User: I'm looking at the surface of PqqD, the coenzyme PQQ synthesis protein D from Pedobacter sp. BAL39, that a small designed binder covers: a strand-rich face plus the helices and loops beside it. The binder lays a short strand and loops along it, with two helices packed nearby.
Target sequence: MDKIQLSTLIERNPEIMATAIDGEFVMMSIETGKYYGLNNIGSRIWELIEKKSDVTSICHQLTEEYNVIEDECNQQVIELLEQMKAQNIINTY
Starting binder: NNLFNFFSGKGGKGKESQYDFLKGLPEEYRELLKELMKMAFKLLEKYKDDPEKFKIVKDIFEDLLDPKKTSRKNLEKYKKRLEKLAQ

This is the structural model for those sequences.
Amino acid sequence: MDKIQLSTLIERNPEIMATAIDGEFVMMSIETGKYYGLNNIGSRIWELIEKKSDVTSICHQLTEEYNVIEDECNQQVIELLEQMKAQNIINTY
Amino acid sequence: NNLFNFFSGKGGKGKESQYDFLKGLPEEYRELLKELMKMAFKLLEKYKDDPEKFKIVKDIFEDLLDPKKTSRKNLEKYKKRLEKLAQ
């Protein structure tokens, strides 16, 4: 199992359909029939990975936009990205 | 710190972080519902700058997520509406 690290590159899985409704993203996998809603923070992360991005860049941007300590942001973002990876929503390199 | 609830409870009608929109649907309707969900997502993107059409598609999309509204008759009705919006 490959763990996500600060240097890991994050990319959207192109097989996941996504659209914004009321300022938050909803996502769908046609293959599995699963539907996901993202909160405002998850939606911001989805926007930040429109282009392939490393975890450091994502976390840095979030610490500028939200009042959160960098180490805490790193830990929580990695945890969230692991959840997205487990659901096959993102690809990691 | 507000990062801990990454997946919202908006996946359908429940408080769950994700929702299986095929759950409980008779097998014979599953491909139709998948087709309709795919059409709705594409139309939401198409009409992102057309508030009137966006709302119409959004309302259909929310109905497609409601198990009480995914009867065969309703799915055929939604199919006709989505096809007309796709023209």
């Amino acid at each position: 199992m490959d763990k996500i690290q600060l240097s890991t590159l994050i990319e959207r899985n192109p097989e996941i359909m996504a659209t914004a409704i009321d300022g938050e993203f909803v996502m769908m996998s046609i293959e599995t029939g699963k539907y996901y809603g993202l909160n405002n923070i998850g939606s911001r992360i989805w926007e930040l990975i429109e282009k392939k991005s490393d975890v450091t860049s994502i976390c840095h941007q979030l610490t500028e936009e939200y009042n959160v300590i960098e180490d805490e942001c790193n830990q929580q973002v990695i945890e969230l990205l692991e959840q997205m990876k487990a659901q096959n929503i993102i690809n990691t390199y | 710190n507000n990062l801990f609830n990454f997946f919202s409870g908006k996946g359908g009608k429940g408080k769950e972080s994700q929702y299986d929109f095929l759950k409980g649907l008779p097998e014979e309707y599953r491909e139709l519902l998948k087709e309709l969900m795919k059409m709705a997502f594409k139309l939401l993107e198409k009409y992102k700058d057309d508030p009137e059409k966006f709302k119409i598609v959004k309302d259909i999309f929310e109905d497609l997520l409601d198990p009480k509204k995914t009867s065969r008759k309703n799915l055929e009705k939604y199919k006709k509406r989505l096809e007309k919006l796709a023209q």
How should I treat what we say about it?

Model: As computation throughout: the structures and the binding effects here are all predicted, and no experiment stands behind them. Each variant is compared with the running best, which changes only when a variant ranks better.

User: Start with Q18F and E45L together. Binder Gln18 packs on the target's Tyr36, and binder Glu45, on the first helix, hydrogen-bonds to the target's Thr19. What happens?

Model: Predicted affinity falls steeply, so the running best stays. The model finds no trustworthy placement for either new side chain. Losing the polar partner for Thr19 may matter, but the pair can't be separated.

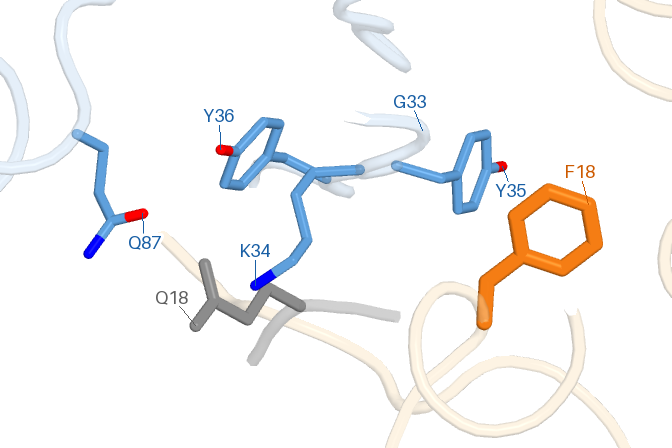
Q18F, with the old side chain in gray, the new one in orange and the target's residues, including Tyr35 and Tyr36, in blue, laid onto the earlier design's pose. The close-ups each come from a single predicted structure, whose polar contacts are dashed; the description keeps to bonds found in a majority of the models.

User: Next, F21N with L22H. Phe21 packs on the target's Met28, Gly33 and Lys34 and pairs backbone to backbone with Gly33; Leu22 also packs on Gly33.

Model: This variant ranks far worse, and the starting design is kept. Again no reliable pose emerges. Both mutations swap nonpolar side chains for polar ones, which probably suits the contact with Met28 poorly, though the mutations aren't tested apart.

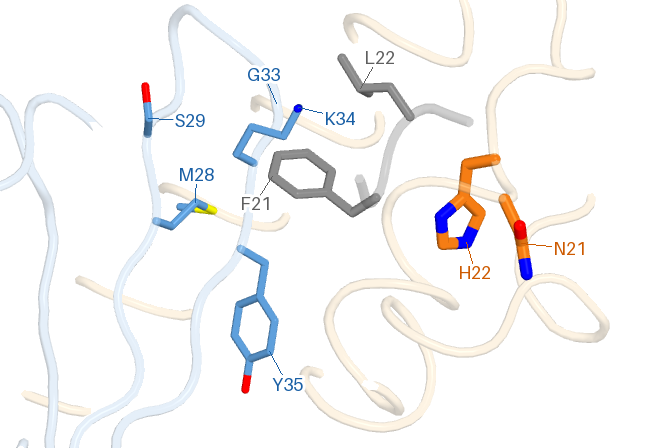
F21N and L22H near the target's Met28, Gly33 and Lys34, laid onto the earlier design's pose.

User: What about N2R and Q18E? Asn2 only grazes the target's Asn39, while Gln18 packs on Tyr36.

Model: The ranking hardly moves, so neither mutation is carried forward. Arg2 finds no lasting contact. Glu18 keeps Tyr36 and adds a salt bridge with the target's Lys34, as opposite charges would allow. Elsewhere, Phe7 gains Leu80 but loses Ile89. The new bridge brings no clear predicted benefit.

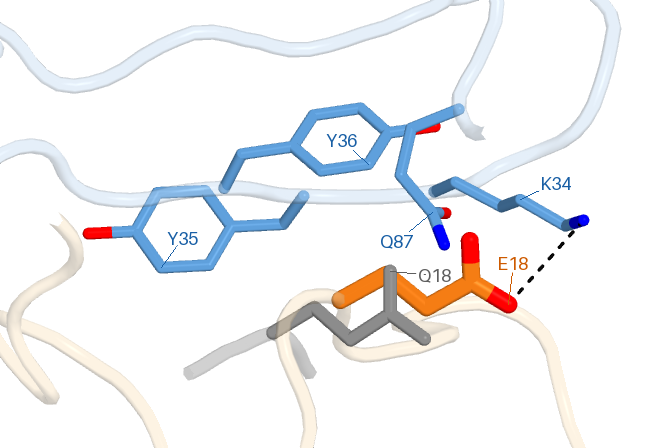
Q18E beside the target's Lys34, Tyr35 and Tyr36.

User: Then F7Y and G12S. Phe7 packs on the target's Tyr36, Leu38, Gln83 and Ile89; Gly12 touches nothing steadily.

Model: It ranks about level with the running best, which stays in place. Tyr7 keeps only Leu38 from that packing, but its backbone now pairs with Gly37. Ser12 remains without a steady contact. Binder Asn5 and Phe6 lose their backbone hydrogen bonds with Asn39, so the level result isn't explained by the contacts alone.

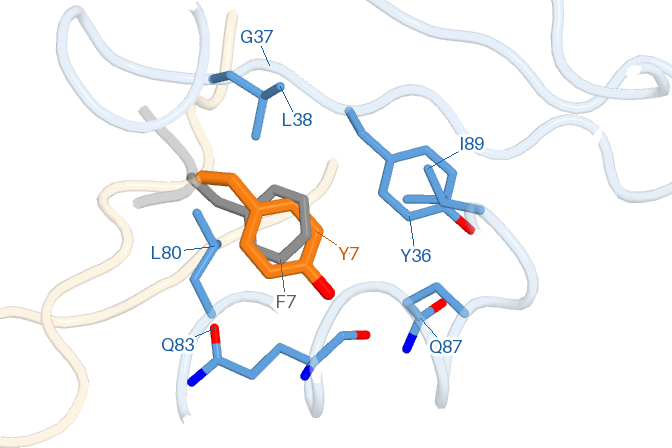
F7Y among the target's Tyr36, Gly37, Leu38, Gln83 and Ile89.

User: Now G11K and K34Y. Gly11 brushes the target's Tyr35, and Lys34, on the first helix, packs on Ile30.

Model: This pair is predicted to bind worse and is dropped. Lys11 has no steady contact, whereas Tyr34 reaches Met28, Ile30 and Gly33 and hydrogen-bonds to the backbone of Ile30. The pose shifts, and the Asn5 and Phe6 backbone bonds to Asn39 disappear. Those losses may outweigh the local gains.

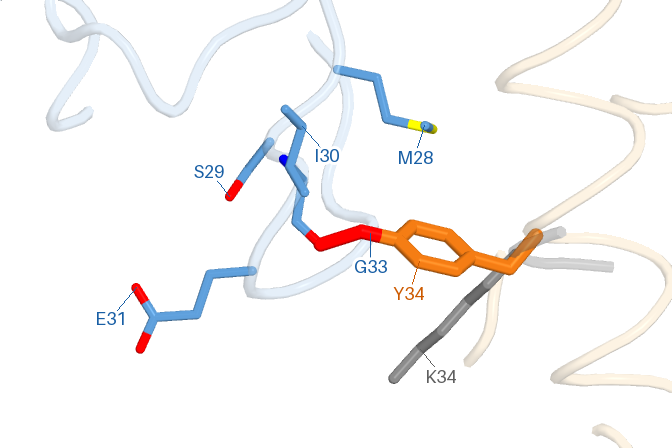
K34Y near the target's Met28, Ile30 and Gly33.

User: L3H and S17P? Leu3 packs on the target's Ile41 and Gln76; Ser17 lightly touches Tyr36 and Gly37.

Model: Little changes in the ranking, and the running best is unchanged. His3 merely skims Gln76 and Glu79, and Pro17 skims Tyr35 and Tyr36. Binder Phe4 gains a backbone hydrogen bond to Gln76, and Gln18 now packs on Lys34; these may offset the packing lost at position 3.

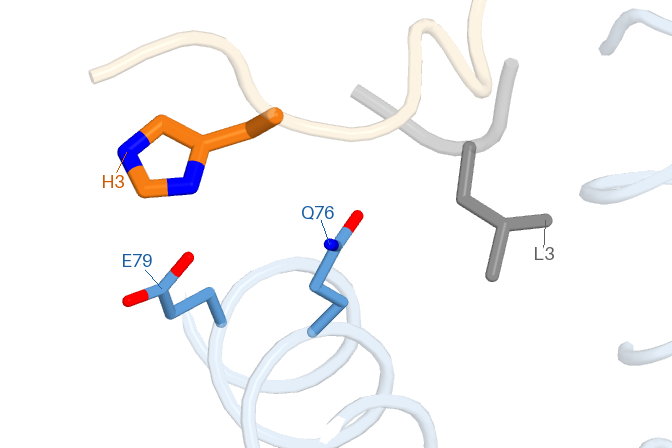
L3H near the target's Gln76 and Glu79, with the old binder laid onto the new pose.

User: Try G11V and F21Q, with Gly11 still grazing Tyr35 and Phe21 still on Met28, Gly33 and Lys34.

Model: The variant ranks worse and isn't kept. The model can't place either residue with confidence. As with F21N, a polar side chain replaces an aromatic one beside Met28, a plausible cause, but G11V could contribute too.

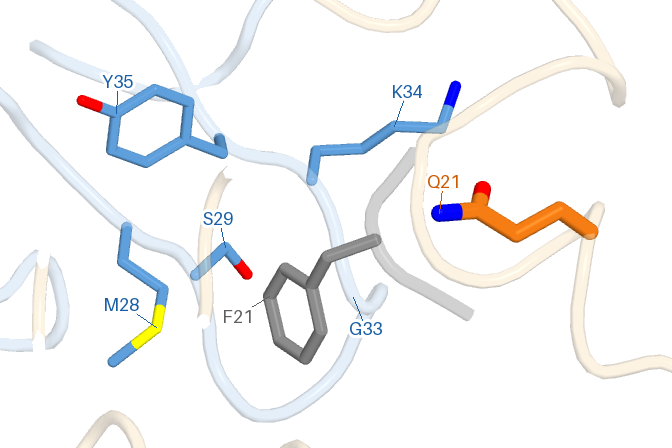
F21Q near the target's Met28, Gly33 and Lys34, laid onto the earlier design's pose.

User: A single mutation now: L44A. Leu44, on the first helix, packs on the target's Thr19.

Model: Predicted affinity drops sharply, and Leu44 stays. No dependable interface is predicted with Ala44. Since this mutation stands alone, the fall belongs to it; the smaller side chain probably leaves too little nonpolar packing.

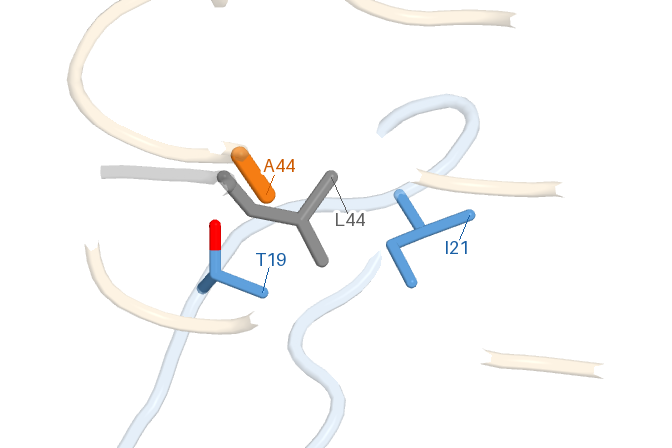
L44A near the target's Thr19 and Ile21.

User: And K34Y by itself, replacing the lysine that packs on Ile30?

Model: It ranks worse, so Lys34 is retained. This time the pose itself is uncertain, leaving no contacts to interpret. The result does show that K34Y is enough to hurt the prediction without G11K. The reason stays open.

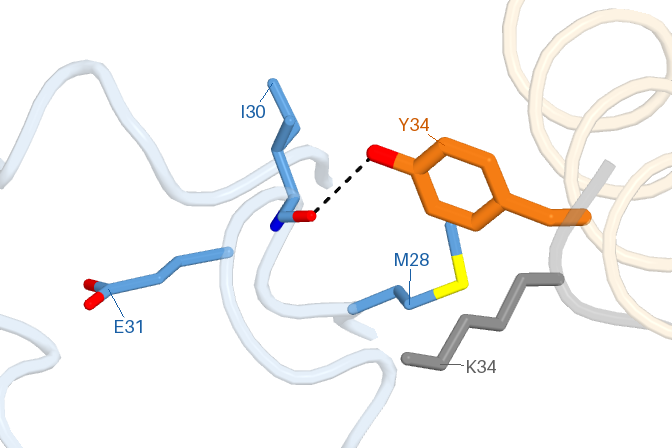
K34Y near the target's Met28, Ile30 and Glu31.

User: S17G with F61L? Ser17 just touches Tyr36 and Gly37, and Phe61, on the second helix, packs on Ile21 and Tyr35.

Model: This one ranks better and becomes the running best, carrying both mutations forward. Oddly, contacts thin out: Leu61 only brushes Ile21 and Tyr35, Gly17 makes light contacts, and binder Tyr19 loses its packing on Tyr35. The contacts don't explain the gain, nor show which mutation brings it.

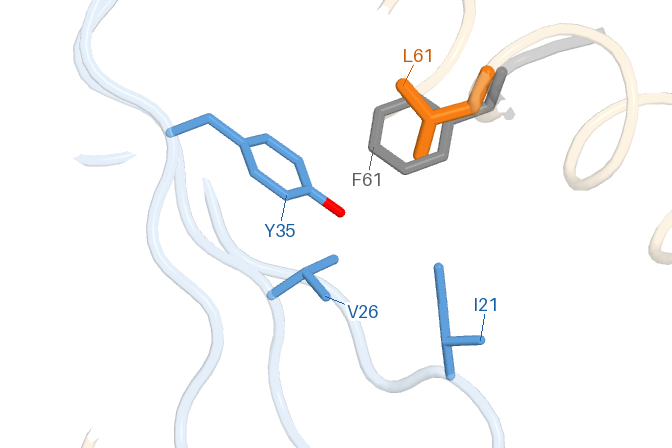
F61L near the target's Ile21, Val26 and Tyr35.

User: On that design, E16L. Glu16 sits in the loop before the binder's strand and has no steady contact.

Model: Predicted affinity rises by a large step, and E16L joins the running best. Leu16 packs on the target's Tyr36, Gln83, Met84 and Ile89, and its backbone hydrogen-bonds to Gln83. The pose shifts too, and Gly17 now pairs backbone to backbone with Gly37. A likely reason is that a nonpolar side chain suits this largely nonpolar patch better than a charged one.

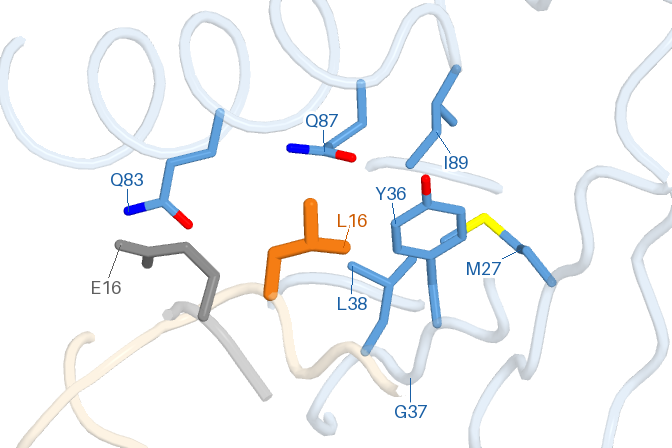
E16L near the target's Tyr36, Leu38, Gln83 and Ile89, with the old binder laid onto the new pose.

User: K38I next? Lys38, on the first helix, packs on Met17 and Ile30.

Model: No real difference in ranking, so Lys38 remains. Ile38 packs on the same two residues, while binder Lys15 loses a hydrogen bond to Gln76. Both side chains offer nonpolar carbon to Met17 and Ile30, which may be why they are nearly interchangeable here.

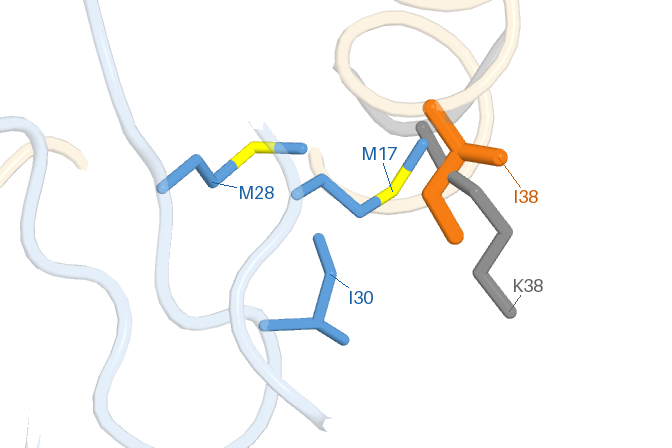
K38I near the target's Met17, Met28 and Ile30.

User: F7L and G17D together? In the shifted pose Phe7 packs on Val68, Glu72 and Gln76, and Gly17 has its backbone pairing with Gly37.

Model: The two designs rank much alike, and the running best holds. Leu7 loses steady contact, while Asp17 preserves the backbone pairing. So the model tolerates losing the contacts of Phe7, at least alongside G17D.

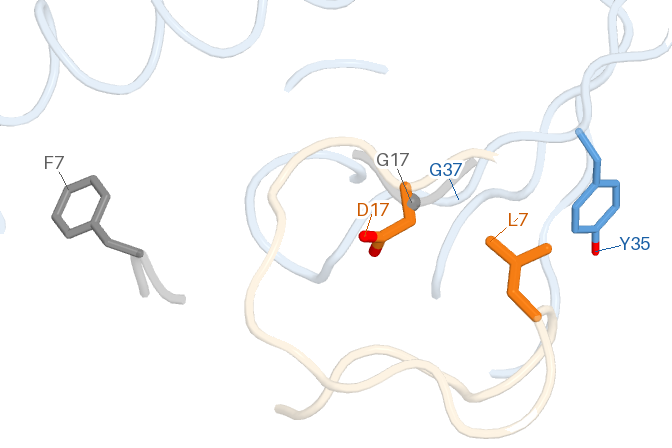
F7L and G17D, with the target's Tyr35 and Gly37 and the old binder laid onto the new pose.

User: F21Y keeps an aromatic ring at 21. Phe21 still packs on Met28, Gly33 and Lys34 and pairs with Gly33. Does the ring suffice?

Model: Not according to the prediction: it ranks far worse, and Phe21 stays. Tyr21 keeps every one of those contacts and adds Tyr35, but binder Asp20 loses Lys34 and Phe41 loses Tyr35. The added polar hydroxyl may be unwelcome, though the contacts alone don't account for so large a fall.

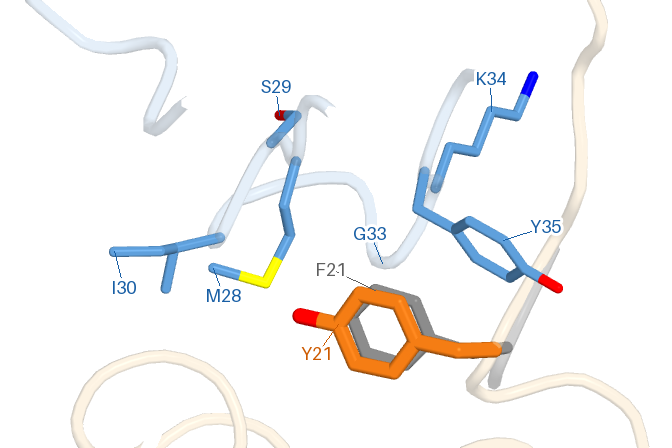
F21Y near the target's Met28, Gly33, Lys34 and Tyr35.

User: Y19G and M37K? Tyr19 pairs backbone to backbone with Tyr35; Met37 packs on Met28 and Tyr35.

Model: They are predicted to bind much worse as a pair, and both are discarded. Neither residue can be placed confidently. A charged lysine probably fits poorly against Met28, but Y19G may share the blame.

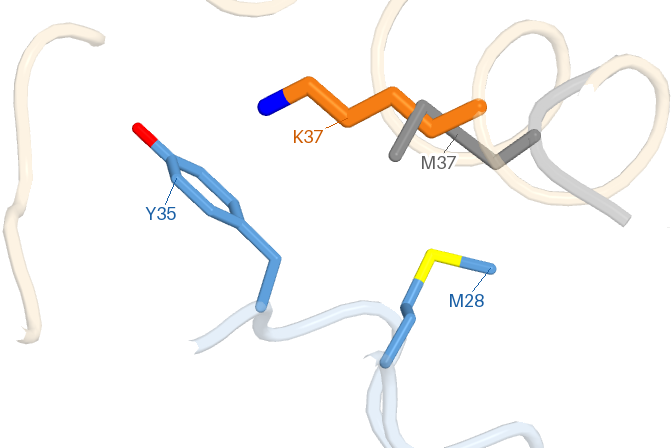
M37K near the target's Met28 and Tyr35.

User: L22V and L25T? Leu22 packs on Gly33, and Leu25 has no steady contact.

Model: The pair ranks better and is carried forward as the new running best. Val22 still packs on Gly33, and Thr25 still touches nothing steadily. Elsewhere, Phe6 gains Gln76, Phe7 gains Leu80, and the side chain of Lys34 hydrogen-bonds to the backbone of Glu31. These additions may help, but the credit can't be divided.

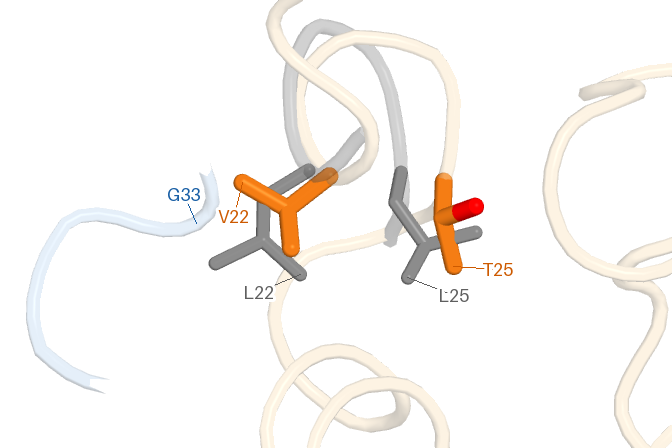
L22V and L25T, with the target's Gly33.

User: And D20E, where Asp20 packs on the target's Lys34?

Model: It ranks worse, so Asp20 is kept. Glu20 has the same charge and still packs on Lys34, while Phe7 loses Leu80. The longer side chain may fit less well, but the contacts give no firm reason.

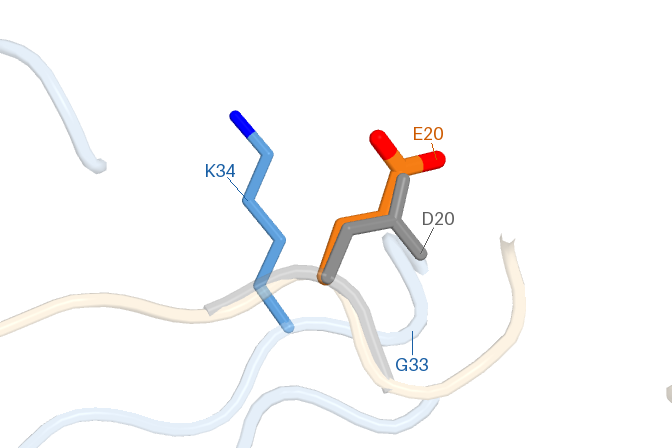
D20E near the target's Gly33 and Lys34.

User: Which design ends up best, and what does it carry?

Model: The running best after L22V and L25T, which also holds S17G, F61L and E16L. It ranks far better than the start, with a confidently predicted interface.
Final binder: NNLFNFFSGKGGKGKLGQYDFVKGTPEEYRELLKELMKMAFKLLEKYKDDPEKFKIVKDILEDLLDPKKTSRKNLEKYKKRLEKLAQ

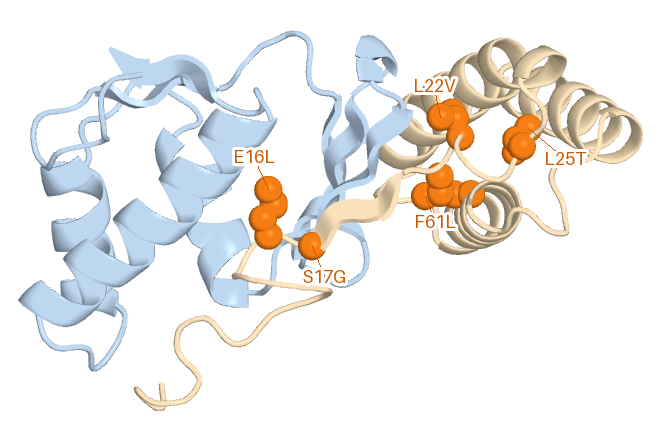
The whole final complex, target in pale blue and binder in pale orange, with the side chains that differ from the start as orange spheres.

User: So what does this target want from a binder?

Model: The predictions favor a nonpolar core with a few well-placed polar contacts. Position 16 wants leucine, against Tyr36, Leu38, Met84 and Ile89. Position 21 wants phenylalanine: tyrosine alone ranks far worse, and asparagine and glutamine do poorly in pairs. Position 44 wants leucine's bulk, by Thr19 and Ile21.

Keep Lys34 near Ile30 and Glu31, and Asp20 by the target's Lys34; tyrosine and glutamate, respectively, rank worse there. Position 38 accepts lysine or isoleucine. Positions 3 and 7 look forgiving, though their changes were tested only in pairs. Valine at 22 and leucine at 61 come with gains, but their partners may deserve the credit.

Avoid trimming Leu44 or putting polar groups at 21. Be wary of changing Glu45, Tyr19 or Met37: variants that include those changes rank far worse, though no single mutation is isolated as the cause.